Interviewer: The target is a PilZ domain-containing protein from a Gammaproteobacteria bacterium: MTNFSDKPFREKRLFPRIVTQCQVLYRTPESKGWNVARLVDFSAIGMRIECDELLLLETPLSLQVKPCEDKVIPAISAEGRVVRCEPNADLRYEIACKLTKVSPA

The starting binder is a nanobody, with both chains numbered sequentially: QVQLQESGGGLVQAGGSLRLSCAASGGTRNILLVAWFRQAPGKAREFAAGIAIVFGEIDYEDSVKGRFTISRDNAKNTMYLQMNSLKPEDTAVYYCAASKTIDLEGYREPSSYSYWGKGTQVTVSS

The two are predicted to dock like this:
Amino acid sequence: MTNFSDKPFREKRLFPRIVTQCQVLYRTPESKGWNVARLVDFSAIGMRIECDELLLLETPLSLQVKPCEDKVIPAISAEGRVVRCEPNADLRYEIACKLTKVSPA
Amino acid sequence: QVQLQESGGGLVQAGGSLRLSCAASGGTRNILLVAWFRQAPGKAREFAAGIAIVFGEIDYEDSVKGRFTISRDNAKNTMYLQMNSLKPEDTAVYYCAASKTIDLEGYREPSSYSYWGKGTQVTVSS
């Protein structure tokens, strides 16, 4: 039987674990505008961000990654949903977002 | 407008090798996904290999994994498919394809790609 691959692009990560200085803008369906977060890491399997707000699991997110010190990464937009939200030591939240679509910003 | 041009196809004996090239021109700055598809006579166009450029991540269809290697030359806007250990069932027209968006659930489907080359014939004789 022809196997549909269980190995999507998203299973490998080639970017550094932490990309300092980069901003990500995000929105939930309830947002009035764009909220600012810090990009923790980014790959085909997902994006981790650090922000000031608790986001519930499965919350849809719209995201815009801004270019920073690494000009190799173009400005992109992404869609996804929250799959993990954990408080960190800085009274902020680390959010893992599973991505479903990526496009130019 | 993005334009894609394949080259490198031809006739080869089973067990042999070929290297396909796909040169991209036009507004290529925002291409995020490139892939090779192939279409055997009477069959649907099928994903063979792809690169999510923004992530540097690569995927292969199971029947070519280990035999085909996709790569990209960053400076030349050119994608390659090195095909080794070729089999008669690899006979097909090979197409390069590109997209400015990535559907992470559907990138193996031809409908996820907006730009296509004209194709190059690969024929593997037994």

Designer: Every structure and every effect on binding discussed here is computed rather than measured.

Interviewer: What does V34M, in the binder's CDR1, do?

Designer: It brings a predicted loss, so the starting design remains the incumbent. V34 has no stable contact with the target, yet with methionine the binder cannot be placed reliably. The longer side chain may disturb the nanobody's own packing.

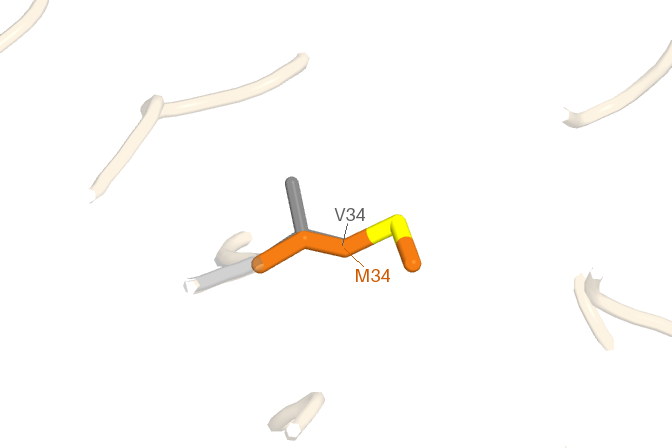
V34M in close-up, with the old side chain gray and the new one orange; target residues, blue where shown, are too distant to appear here. Only one of the repeated predictions is pictured each time, with dashes for its possible hydrogen bonds; the text goes by what most predictions agree on, which may be fewer bonds.

Interviewer: How about R29E+D103Y, in CDR1 and CDR3?

Designer: That is a predicted gain, and the pair enters the incumbent. Binder position 29 makes no lasting contact either way. At 103, aspartate only grazes target T100, whereas tyrosine rests against target K101. An aromatic ring can cover the hydrocarbon stretch of a lysine, a plausible benefit, though this step cannot separate the two substitutions.

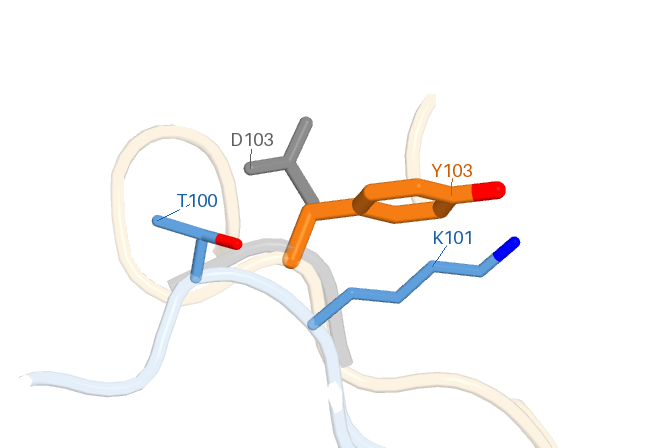
D103Y beside target T100 and K101.

Interviewer: What happens with I102F, next door in CDR3?

Designer: A large predicted loss follows. Binder I102 shares a backbone hydrogen bond with V102, on a target strand, and with phenylalanine no dependable pose emerges. Branching at the beta carbon suits isoleucine to an extended backbone, and a bulky ring may fit that pairing poorly.

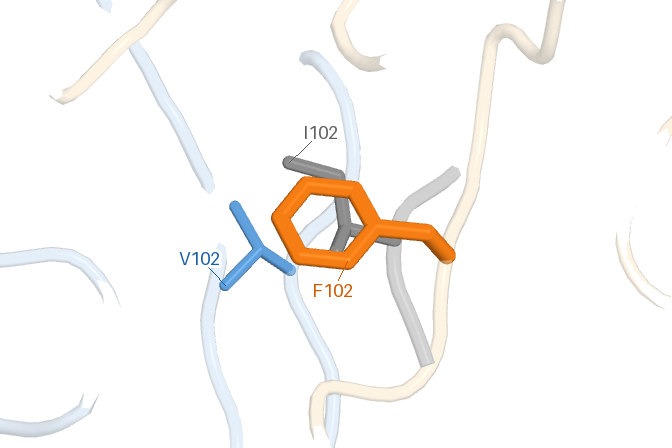
I102F with target V102.

Interviewer: And Y103I+E105Q, both in CDR3?

Designer: Together they give a predicted loss. The binder shifts, with I103 still against target K101, while Q105 gives up the glutamate's faint touch on target K98. Losing the ring could matter, as could losing a negative charge near a lysine.

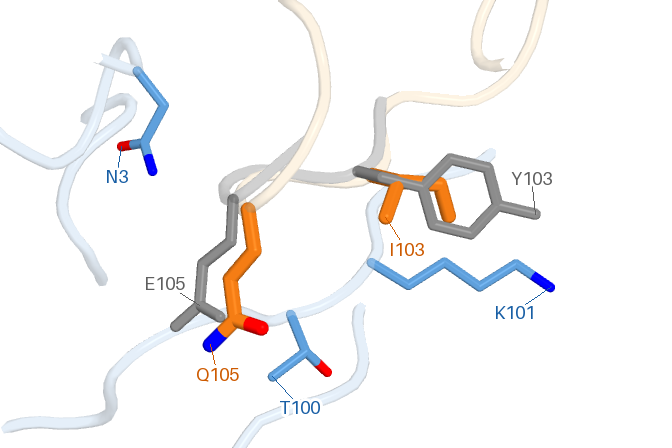
Y103I+E105Q with target N3, T100 and K101.

Interviewer: Moving to CDR2, how does F55L fare?

Designer: The predicted loss is large. Binder F55 lies across target F42, S43 and A44, and the leucine variant has no reliable placement. Leucine is still hydrophobic, so the size and flat face of the ring may be what suits this patch.

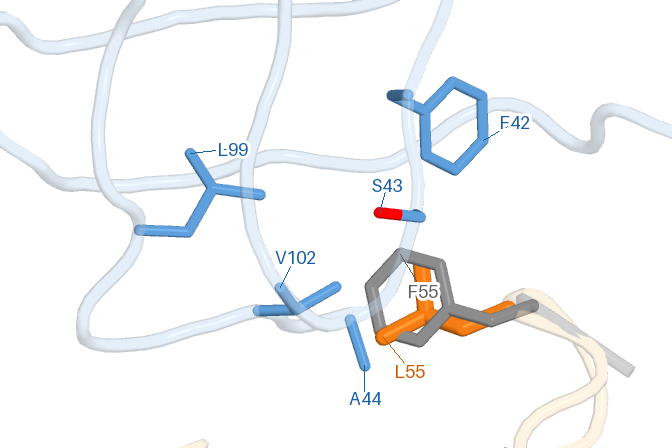
F55L among target F42, S43, A44, L99 and V102.

Interviewer: What about its neighbour, with V54W?

Designer: It too produces a large predicted loss. Binder V54 nestles against target P74 and I76, while tryptophan leaves the pose uncertain. I infer that this hydrophobic spot has room for a compact side chain but not a double ring.

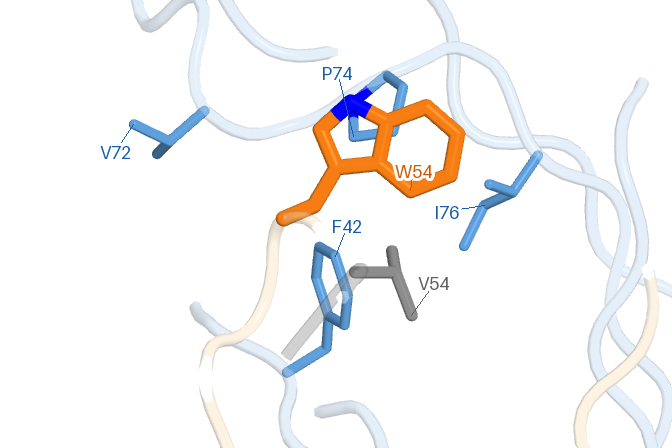
V54W near target F42, V72, P74 and I76.

Interviewer: What comes of F55K+E57Y in the same loop?

Designer: A large predicted loss, with no trustworthy pose. In the incumbent, F55 covers target F42, S43 and A44, and E57 both leans on that alanine and hydrogen-bonds to its backbone. Lysine would bring charge onto a mostly nonpolar patch, and tyrosine removes the carboxylate. Either could be responsible.

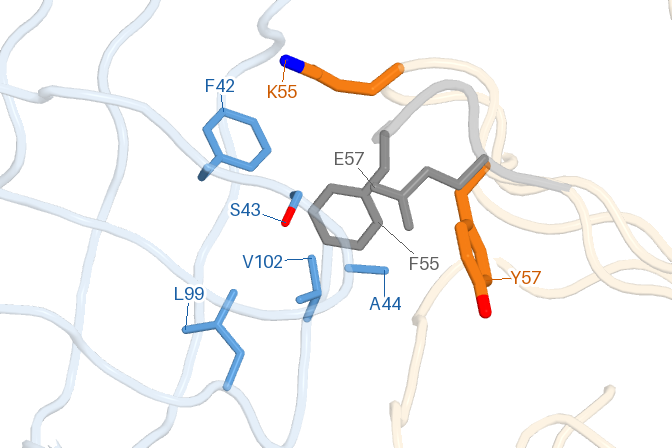
F55K+E57Y with target F42, S43, A44, L99 and V102.

Interviewer: Back in CDR3, what does T101L+E105Q give?

Designer: This step is a large predicted loss as well. Binder T101 sits against target K101 and S103, and E105 brushes target K98. With both replaced, the complex is no longer well defined. Leucine may be too bulky beside the target strand, but its effect is not isolated.

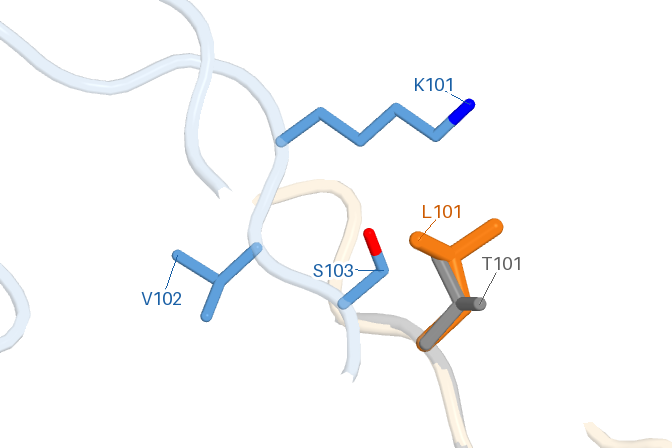
T101L beside target K101, V102 and S103.

Interviewer: How does Y103Q compare with the incumbent?

Designer: It comes out as a predicted loss. Glutamine still lies against target K101, but binder K100 loses its contact with target P104. A flexible polar chain may support the surrounding loop less well than a ring does.

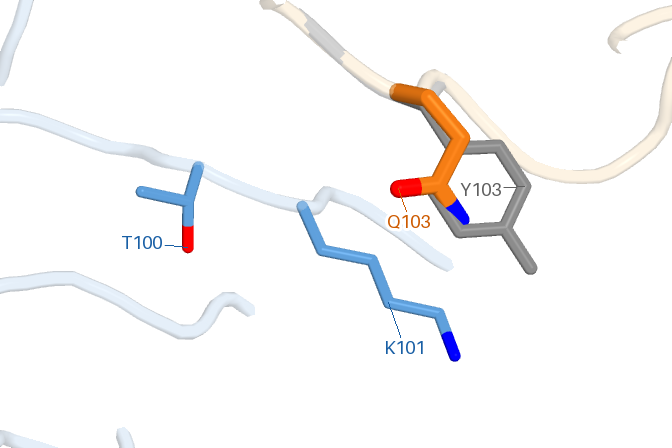
Y103Q with target T100 and K101.

Interviewer: And I102L, which exchanges one isomer for another?

Designer: The result is a large predicted loss. The incumbent's backbone bond to target V102 gives way to an unresolved pose. Since size and hydrophobicity hardly change, the position of the side chain's branch probably matters.

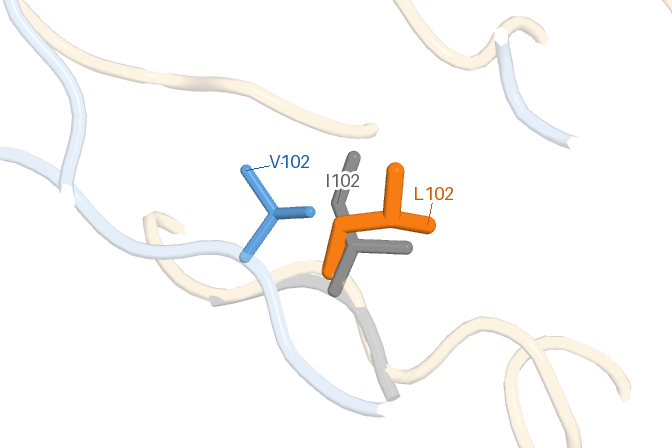
I102L next to target V102.

Interviewer: What does leucine do one position along, in Y103L?

Designer: There is a predicted loss. Leucine keeps the contact with target K101, although the binder moves. Hydrophobic contact alone apparently does not replace what tyrosine offers.

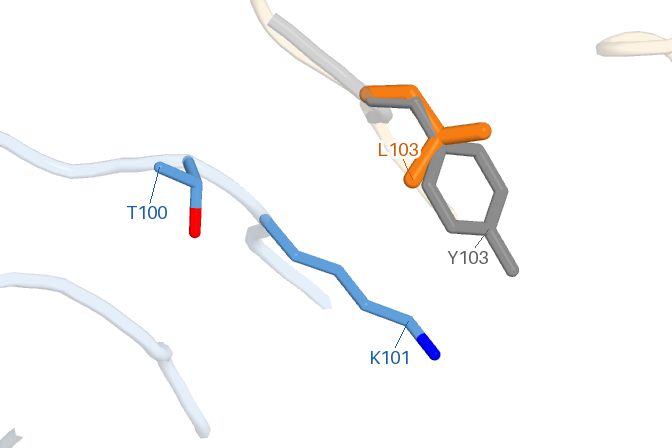
Y103L alongside target T100 and K101.

Interviewer: Further along CDR3, what about G106T?

Designer: It yields a predicted gain and joins R29E+D103Y in the incumbent. Neither glycine nor threonine holds a contact with the target, so contacts do not explain it. The pose shifts, and restricting a flexible glycine backbone may favor a useful loop shape.

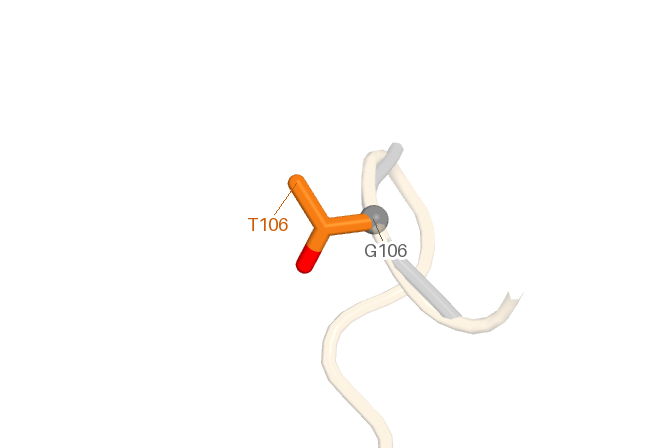
G106T, with no target residue near enough to be drawn.

Interviewer: What is the effect of T101S on that design?

Designer: A predicted loss. Threonine rests on target K101, whereas serine only skims target K101, V102 and S103. Binder Y103 gains a hydrogen bond to that lysine and binder L104 reaches target A44, but these do not compensate. The threonine methyl seems to help the fit.

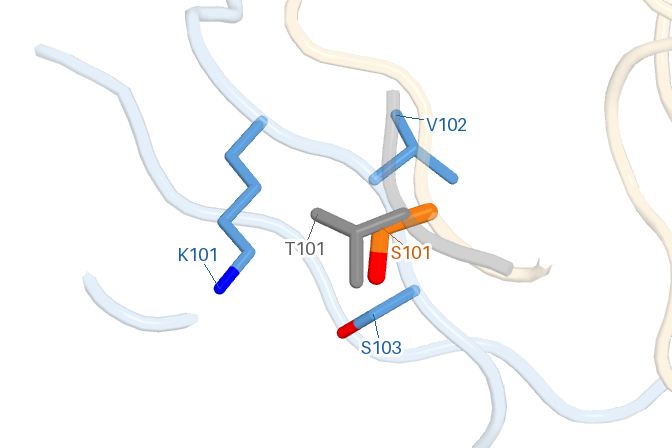
T101S with target K101, V102 and S103.

Interviewer: How does I102R turn out?

Designer: It shows a large predicted loss. Isoleucine's backbone pairs with target V102, while the long, charged arginine leaves no credible pose. Phenylalanine, leucine and arginine all lack beta branching, which fits the idea that isoleucine's shape supports the pairing.

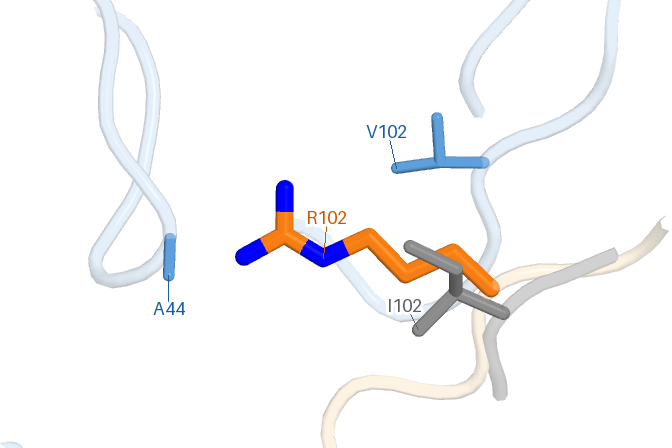
I102R near target A44 and V102.

Interviewer: What about F55L+D59L in CDR2?

Designer: The pair amounts to a predicted loss. Here L55 keeps the contacts with target F42, S43 and A44, and binder I102 gains packing against target V102, but L59 drops the aspartate's contact with target N3. Leucine can therefore occupy the patch, perhaps less well. The milder outcome than F55L alone cannot be credited to D59L, because the incumbent has also changed.

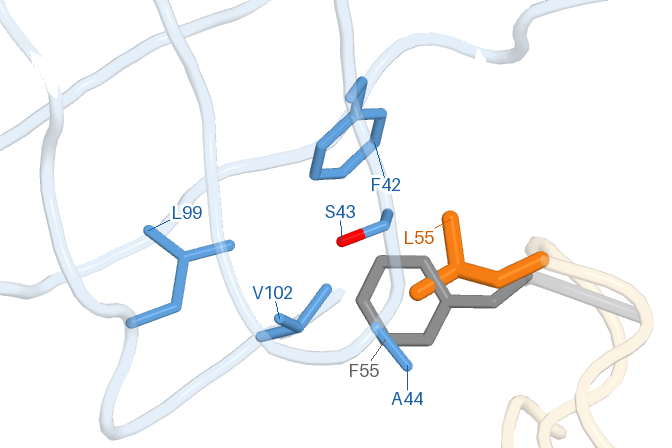
F55L with target F42, S43, A44, L99 and V102.

Interviewer: And I58T, also in CDR2?

Designer: Predicted binding is essentially unchanged, and the incumbent stays. Isoleucine has no persistent target contact, and threonine only brushes target F9 and R10 in a shifted pose. Such glancing contacts seem to add little.

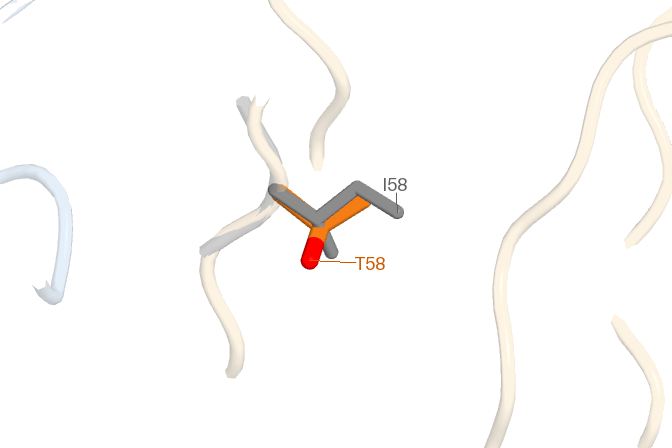
I58T, with no target residue close enough to show.

Interviewer: What happens when Y103D restores the original aspartate?

Designer: It causes a large predicted loss. Aspartate forms a salt bridge with target K101, and binder R108 gains a hydrogen bond to the backbone of target T2, but binder T101 stops packing against the lysine. An exposed charge pair competes with water and may be worth less than a ring covering that side chain. This single reversal supports tyrosine's part in the earlier paired gain.

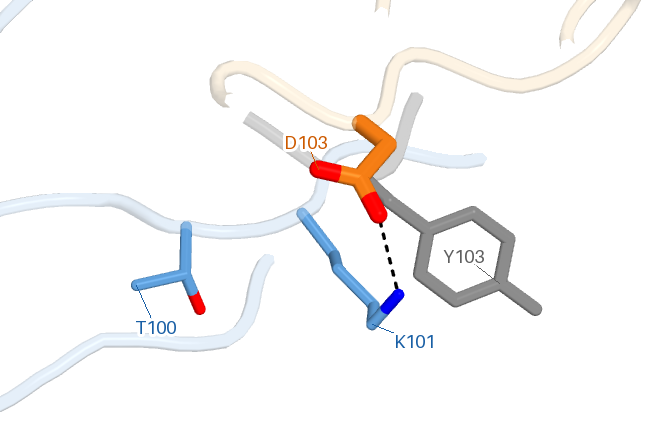
Y103D beside target T100 and K101.

Interviewer: What does A52L do in CDR2?

Designer: A predicted gain makes this the new incumbent. Alanine has no regular contact with the target, while leucine just reaches target A44, and binder L104 now settles against that residue too. The added hydrophobic bulk may fill space between the loops and help position CDR3.

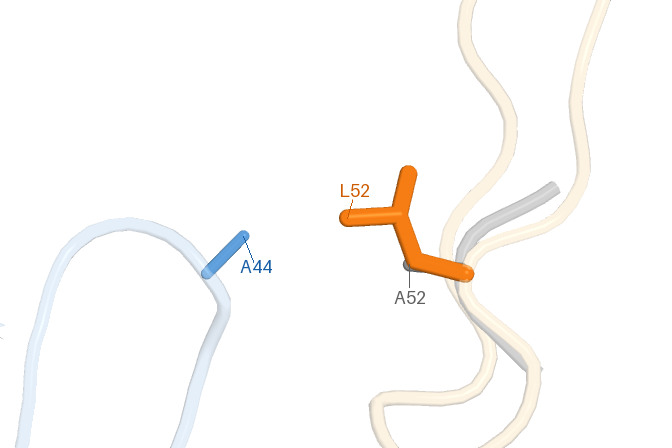
A52L with target A44.

Interviewer: How about F55V+L104I, spanning CDR2 and CDR3?

Designer: That step carries a large predicted loss. F55 touches target F42, S43, A44 and L99, but valine reaches only F42. I104 keeps leucine's contacts with target L99 and T100, including the backbone hydrogen bond to T100, yet loses target A44. Both substitutions uncover the same patch, and their shares cannot be separated.

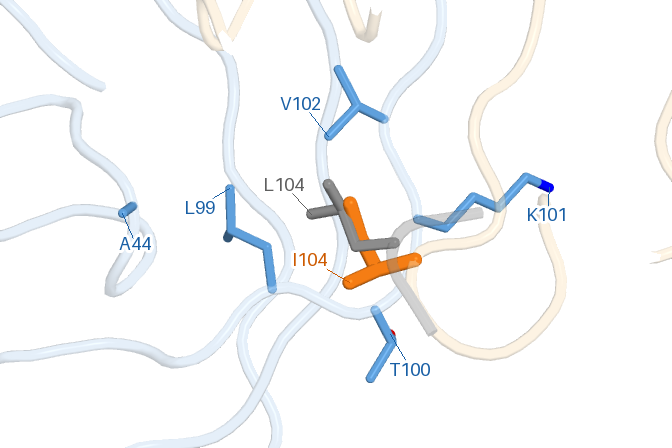
L104I among target A44, L99, T100, K101 and V102.

Interviewer: Which design is best overall?

Designer: The one carrying R29E+A52L+D103Y+G106T, with a large predicted gain over the start and a confidently modelled interface: QVQLQESGGGLVQAGGSLRLSCAASGGTENILLVAWFRQAPGKAREFAAGILIVFGEIDYEDSVKGRFTISRDNAKNTMYLQMNSLKPEDTAVYYCAASKTIYLETYREPSSYSYWGKGTQVTVSS

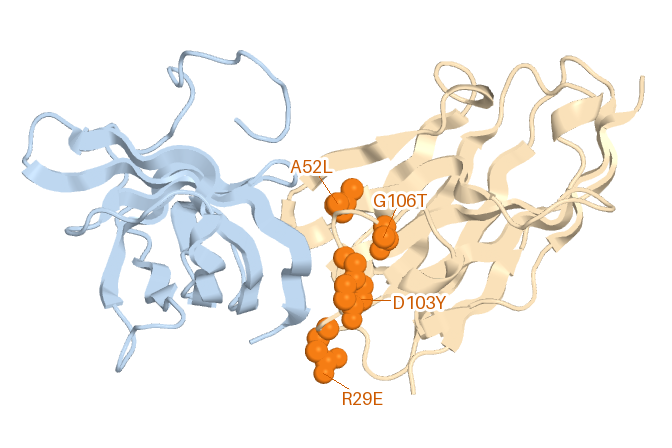
The whole final complex, with the target pale blue, the binder pale orange and the side chains that differ from the start as orange spheres.

Interviewer: What does this target want from a binder?

Designer: The predictions favor a CDR3 that pairs with a target strand, through backbone hydrogen bonds from binder I102 to target V102 and from binder L104 to target T100. They prefer isoleucine's shape at binder 102, with threonine at 101 and an aromatic tyrosine at 103 both against target K101. In the final model, binder E105 also forms a salt bridge with target K98, and binder N30, L32 and K100 gather around target P104, though none of these is tested alone.

In CDR2, they favor compact V54 against target P74 and I76, and aromatic F55 across target F42, S43, A44 and L99. Binder L52, E57 and L104 surround target A44, with E57 bonding to its backbone. Away from direct contact, threonine is preferred to glycine at binder 106.

They disfavor replacing binder I102, even with its isomer, shrinking F55, putting tryptophan at 54, trimming T101 to serine, or trading the Y103 ring for an aliphatic chain, an amide or a salt bridge.